# A minibinder against a bacterial thioredoxin family protein

Our target is a bacterial thioredoxin family protein: MSKVKVEFINTCPCCDGYGDVLRDLAAKHPEQIDLKIYYMGKDFDYLPKYGPISRGTLIVNEKERFDELSRRVIEGAVKVALDKVND

We start from this minibinder: SQLKKLIREIRLLIRELKKLLKRAKDKRIRRKIRRNIRRFRRLLRKVIKAAKEAGGHEEDEKVLKRIKKELGRLLAEQAFVIDAARRAARAANN

Here is the predicted structure of the unmutated complex.
């Protein structure tokens, strides 16, 4: 069974709430979600893969990027990815 | 080493700013991009000097912490400049 790779680049304190949503989702699906959160200014390891990021960005399976975020967008993107793995 | 990794990352960030500069038409935005590049270049010289002084041995933790802090500030400036360039490009296309 494949895991959904979920990466989030947190660009400011205003984005901390989105990180909390992602941690909650990952906790509910520990065998299916591989979550990594990067904090801009502290973590630089995302730069070779994704380059500079101007606002909080969710990346699913190293391809789909979402940078206009809400709780709904995050939950929807993760649900779609989980549904594909479960098929 | 961490200093060598930071050198590669700073060079990548300068490269991305140069690409943005080629596309940017607004004179104010271009000026901000050039300033950000100059500040990254200044930091890059500092990191290269620190890497040479370490000579492959253990890096000074205080020096590394200060460099990372400055890099974080320049990254925040870059994020602002990228966002401003995106807004200026959308306004020109209306």
């Amino acid at each position: 069974m494949s895991k959904v790779k979920v990466e989030f680049i947190n660009t400011c304190p205003c984005c901390d709430g989105y990180g909390d949503v992602l941690r909650d989702l990952a906790a509910k699906h520990p065998e299916q979600i591989d979550l990594k959160i990067y904090y801009m200014g502290k973590d630089f390891d995302y730069l070779p893969k994704y380059g500079p990021i101007s606002r909080g960005t969710l990346i699913v399976n190293e391809k789909e990027r979402f940078d206009e975020l809400s709780r709904r967008v995050i939950e929807g993107a993760v649900k779609v990815a989980l549904d594909k793995v479960n098929d | 080493s961490q200093l060598k990794k930071l050198i590669r990352e700073i060079r990548l960030l300068i490269r991305e700013l140069k690409k943005l500069l080629k596309r940017a038409k607004d004179k104010r935005i271009r000026r901000k991009i050039r300033r950000n590049i100059r500040r990254f270049r200044r930091l890059l010289r500092k990191v290269i000097k620190a890497a040479k002084e370490a000579g492959g041995h253990e890096e000074d933790e205080k020096v590394l912490k200060r460099i990372k802090k400055e890099l974080g500030r320049l990254l925040a400036e870059q994020a602002f400049v990228i966002d401003a360039a995106r807004r200026a490009a959308r306004a020109a296309n209306n």

Every structure here is a computed model, so take each effect on binding as a prediction rather than a measurement.

## Lys68Met

We begin with Lys68Met, and predicted affinity falls sharply. In the starting design, this lysine in the binder's third helix rests against the target's Phe44. Methionine keeps a long, flexible chain but drops the charge, and the variant cannot be placed reliably on the target. The charged tip may matter, although the contact with Phe44 does not tell us why.

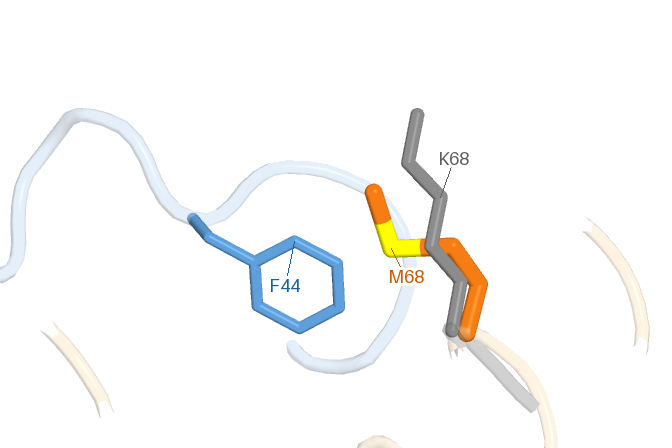
Lys68Met laid onto the earlier design's pose beside target Phe44, with the old side chain gray, the new one orange and target residues blue. These views use one predicted model apiece and draw its polar contacts as dashes; the text follows the consensus of the predictions, so the two can differ.

## Leu12Phe

Leu12Phe, in the first helix, scores below the starting design. The leucine only grazes the target's Leu47, Pro48, Gly51 and Pro52, and with phenylalanine the binding arrangement becomes uncertain. Perhaps there is too little room here for a rigid ring.

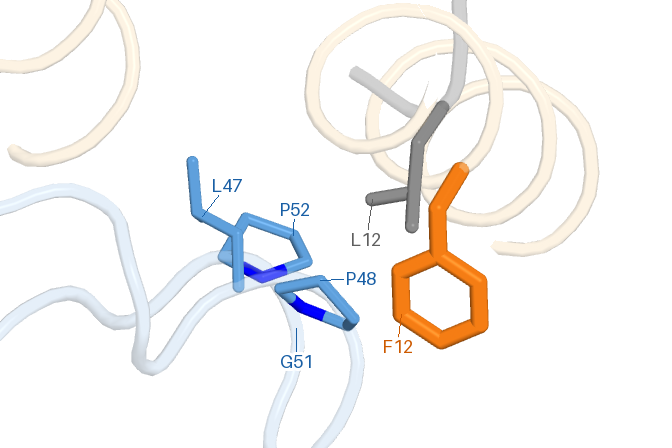
Leu12Phe with target Leu47, Pro48, Gly51 and Pro52.

## Leu75Val

With Leu75Val, in the third helix, predicted affinity increases. Leucine lies against the target's Phe44, while valine touches both Phe44 and Met40. A shorter side chain may let the helix settle more snugly on this hydrophobic patch. The gain comes even though binder Arg86 loses its salt bridge to target Asp67. We carry Val75 forward.

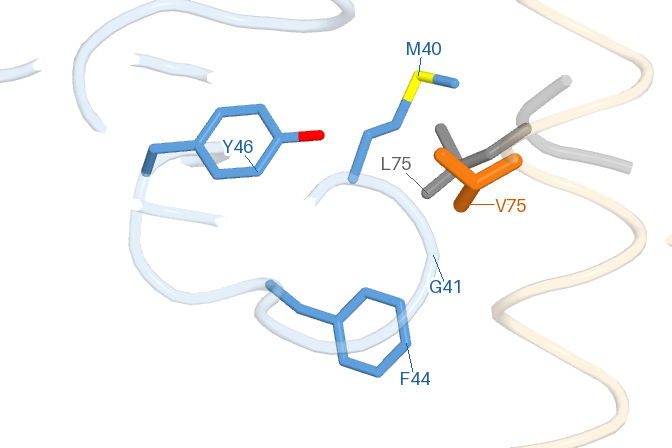
Leu75Val with target Met40, Gly41, Phe44 and Tyr46.

## Glu16Trp

Next is Glu16Trp, a large predicted loss against the best design so far. This first-helix glutamate leans on the target's Pro52, and tryptophan reaches Gly51 as well. So touching more of the target need not help. The contacts do not explain the loss, though such a bulky ring may sit awkwardly against the loop.

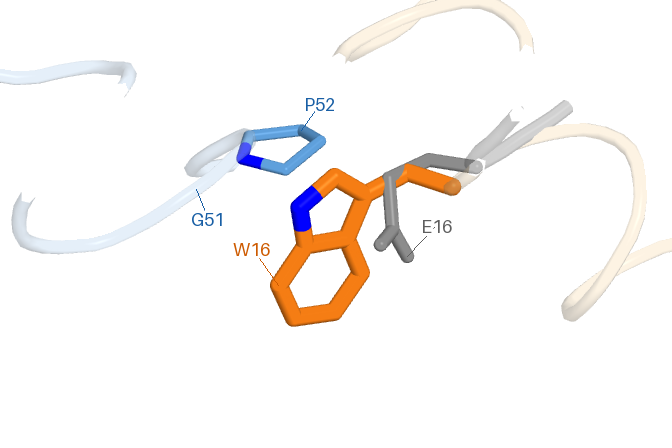
Glu16Trp beside target Gly51 and Pro52.

## Asp83Pro

Asp83Pro greatly reduces predicted binding. The aspartate, in the third helix, makes a hydrogen bond to the target's Ser54; with proline, no dependable complex emerges. Proline cannot make that side-chain bond, and it also lacks the backbone amide hydrogen that a helix relies on. Either could contribute.

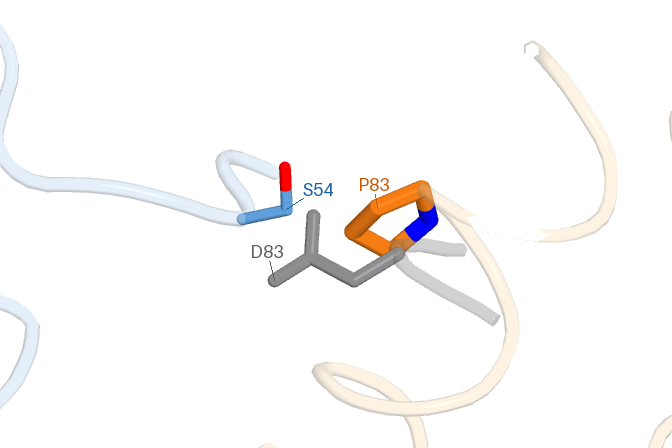
Asp83Pro laid onto the earlier design's pose, with target Ser54.

## Glu9Gln

Back in the first helix, Glu9Gln scores far below the best design so far. Glutamate touches the target's Phe44 and sits near Asp45, another negative charge. You might expect a neutral amide to relieve that repulsion, yet the model no longer settles on a clear binding position. The old contacts leave this result unexplained.

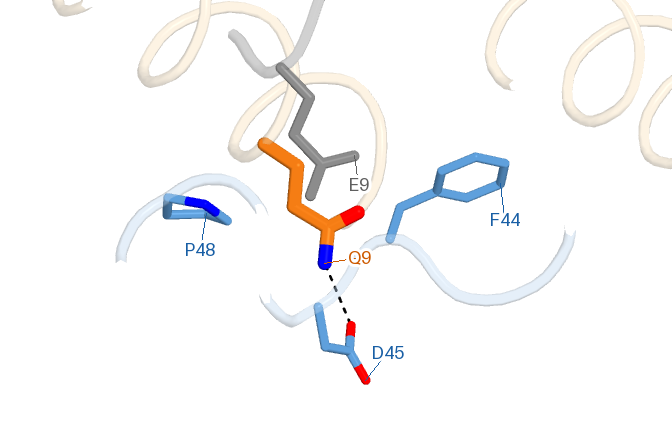
Glu9Gln with target Phe44, Asp45 and Pro48.

## Leu71Met

Leu71Met brings a predicted gain. Both side chains reach from the third helix to the target's Phe44, so the partner stays the same. Flexible methionine might fit the ring more comfortably in this design, but the contacts show no clear reason. Met71 joins Val75 in the best design so far.

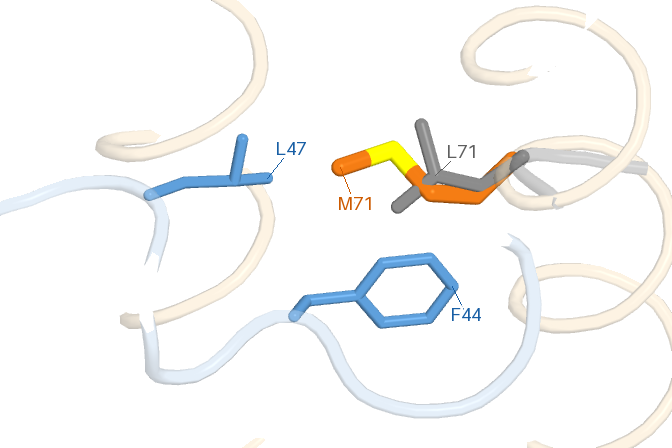
Leu71Met near target Phe44 and Leu47.

## Glu9Ile

We return to position 9 with Glu9Ile, and predicted affinity rises. At this stage, glutamate contacts the target's Phe44 and Pro48, still close to the like charge of Asp45. Isoleucine keeps both packing partners, adds Leu47 and removes the repulsion.

Remember that glutamine also removes the charge, yet fares poorly. The likelier benefit, then, is a hydrophobic side chain meeting a hydrophobic surface. We keep Ile9.

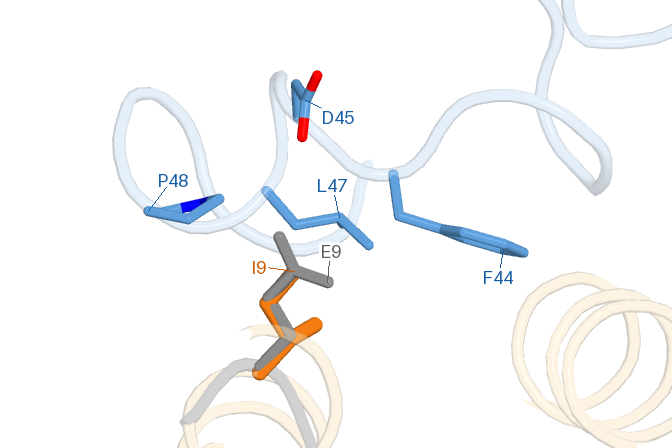
Glu9Ile with target Phe44, Asp45, Leu47 and Pro48.

## Arg90Glu

Arg90Glu leaves predicted binding essentially unchanged. The arginine, near the end of the third helix, lies close to the target's positive Arg55. Reversing the charge could in principle create a salt bridge, but glutamate finds no lasting partner. This repulsion apparently costs little, and Arg90 stays.

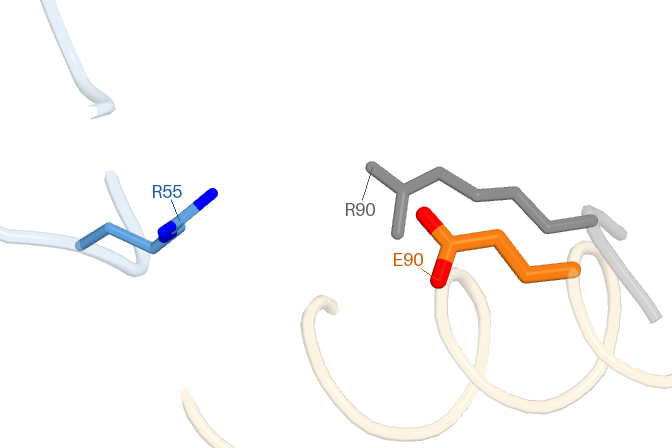
Arg90Glu and target Arg55.

## Val63Thr

With Val63Thr, predicted affinity holds about level. Neither residue at this third-helix position makes sustained contact with the target. The two are also similar in shape, which probably makes the added hydroxyl easy to tolerate. We stay with valine.

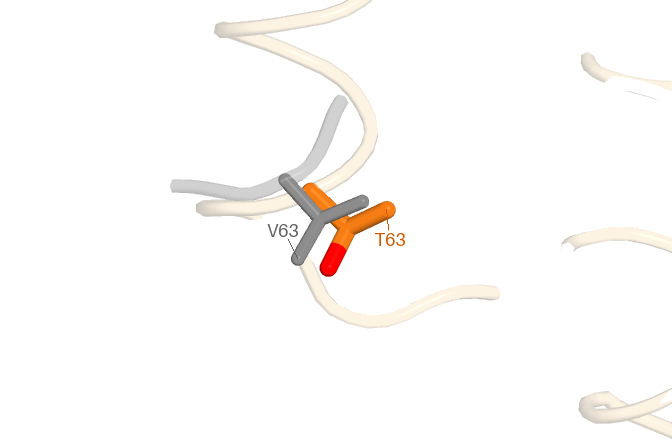
Val63Thr, with no target residue near enough to be drawn.

## Ile9Leu

Ile9Leu scores about the same as the best design so far. Of isoleucine's target partners, Phe44, Leu47 and Pro48, leucine retains only Pro48. Elsewhere, binder Arg86 regains its salt bridge to target Asp67, while binder Ala79 loses touch with target Ser54. These shifts may offset each other. Either hydrophobic residue seems to serve, and we continue with isoleucine.

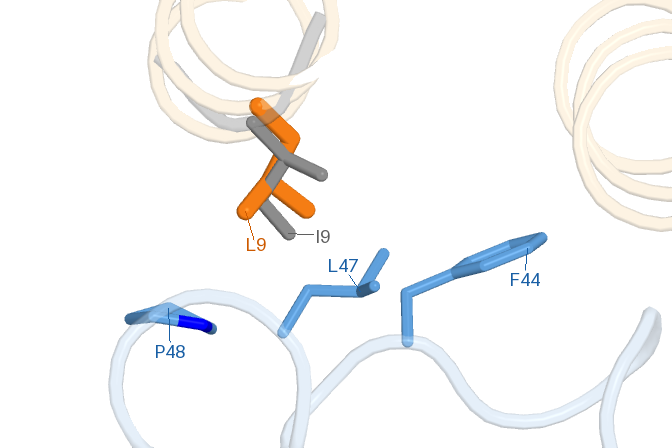
Ile9Leu with target Phe44, Leu47 and Pro48.

## Glu16Gln

Predicted affinity decreases with Glu16Gln. Where glutamate rests on the target's Pro52, glutamine only brushes it, and the wider interface shifts. Binder Leu12 now meets target Pro48, binder Val75 reaches target Leu47, and binder Asp83 forms a hydrogen bond to target Ser54.

Meanwhile, the binder's Ala79 and Ile82 part from the target's Met40 and Ser54, respectively, and binder Arg86 is no longer near target Arg55. The lost packing may outweigh the rest, but we cannot single out a cause.

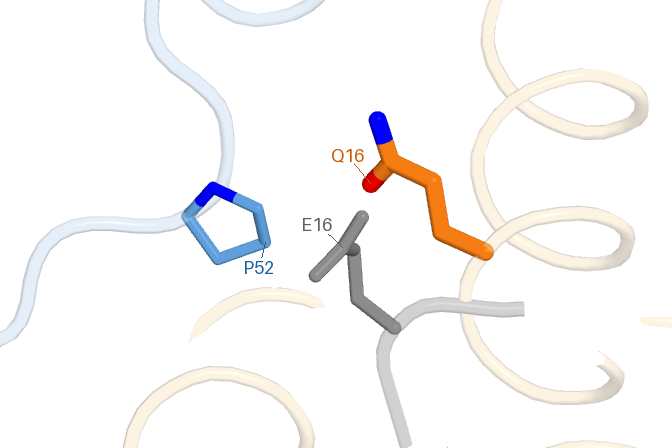
Glu16Gln beside target Pro52.

## Met71Leu

Met71Leu restores the original residue, with little change in predicted binding. Once again, both side chains contact the target's Phe44. This tempers our earlier result: methionine's advantage appears alongside Glu9 but is not evident alongside Ile9, so it may depend on its surroundings. Met71 remains in place.

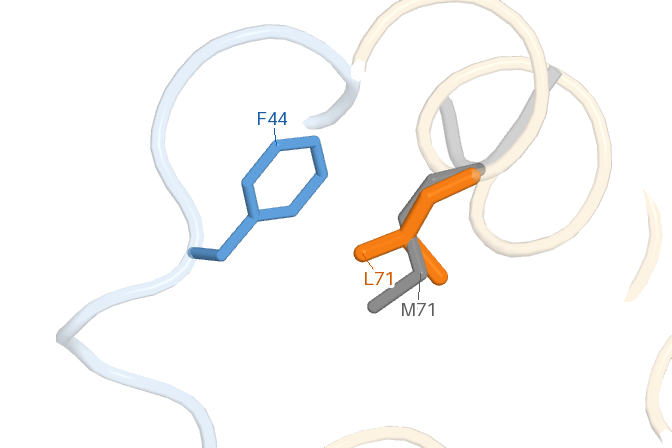
Met71Leu beside target Phe44.

## Glu16Ala

Glu16Ala gives no clear predicted gain or loss. Alanine still sits against the target's Pro52, and binder Leu12 picks up contact with target Pro48. So position 16 appears not to need a negative charge. Perhaps what counts is meeting Pro52 without excess bulk, since glutamine loosens that contact and tryptophan is much larger. We retain Glu16.

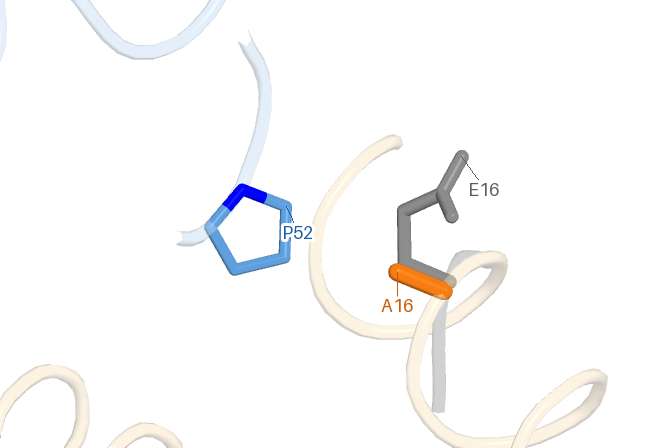
Glu16Ala beside target Pro52.

## Val75Pro

With Val75Pro, predicted affinity falls steeply. Valine nestles against the target's Met40 and Phe44, whereas the proline variant has no trustworthy placement. The two residues are similar in size, so the likely trouble is the backbone: proline may distort the third helix just where it crosses the hydrophobic patch.

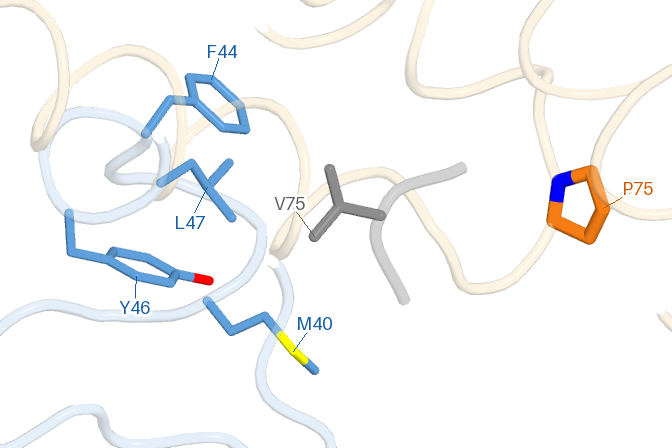
Val75Pro laid onto the earlier design's pose, with target Met40, Phe44, Tyr46 and Leu47.

## Gly72Leu

Gly72Leu scores far below the best design so far. This third-helix glycine only skims the target's Gly41 and Phe44, while leucine presses on Met40 and Gly41. Other contacts appear too: the binder's Leu6 and Leu12 meet the target's Phe44 and Pro48, respectively, and binder Lys68 makes a hydrogen bond to the backbone of target Lys42.

But consider what goes. The binder's Leu13, Glu16 and Val75 lose their respective contacts with the target's Leu47, Pro52 and Phe44. Leucine plausibly acts as a wedge, shifting the binder out of the close fit that glycine allows.

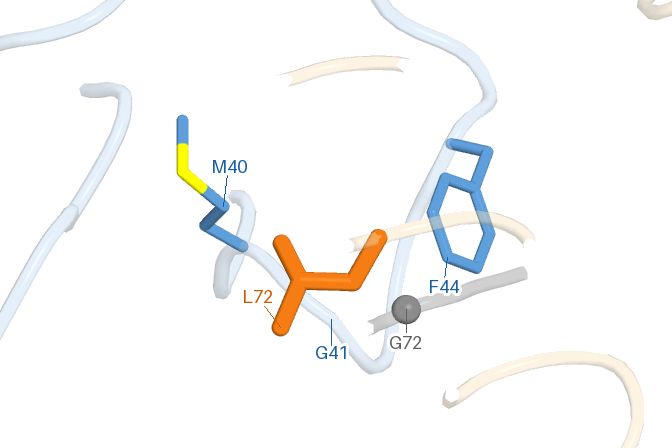
Gly72Leu with target Met40, Gly41 and Phe44.

## Glu9Ile/Leu71Met/Leu75Val

The best design overall carries Glu9Ile/Leu71Met/Leu75Val. It scores far above the start, and its interface is modeled with confidence.

Here is its sequence: SQLKKLIRIIRLLIRELKKLLKRAKDKRIRRKIRRNIRRFRRLLRKVIKAAKEAGGHEEDEKVLKRIKKEMGRLVAEQAFVIDAARRAARAANN

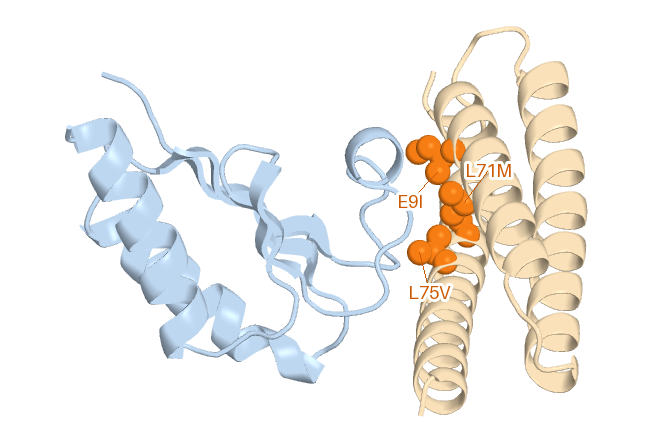
The whole final complex, target pale blue and binder pale orange, with the side chains of Glu9Ile/Leu71Met/Leu75Val as orange spheres.

So what does this target want? The predictions favor hydrophobic packing around its Phe44, extending to Met40, Leu47 and Pro48. On the binder, that means isoleucine or leucine at position 9, a compact valine at 75, and methionine or leucine at 71. They also favor lysine over methionine at 68, and glycine over leucine at 72.

Around that center, the binder's Leu13, Glu16, Gln78 and Ile82 gather on target Pro52, with alanine about as good as glutamate at 16. Binder Ala79 meets target Met40 and Ser54, and binder Lys5 forms a salt bridge with target Asp45. Of these supporting positions, only 16 is probed by mutation. The changes tried at binder positions 63 and 90 make little predicted difference.

Finally, the predictions argue against large rings at binder positions 12 and 16, glutamine at 9 or 16, and proline at 75 or 83. They favor intact helices lying close to the target, with side chains sized to fit its hydrophobic patch.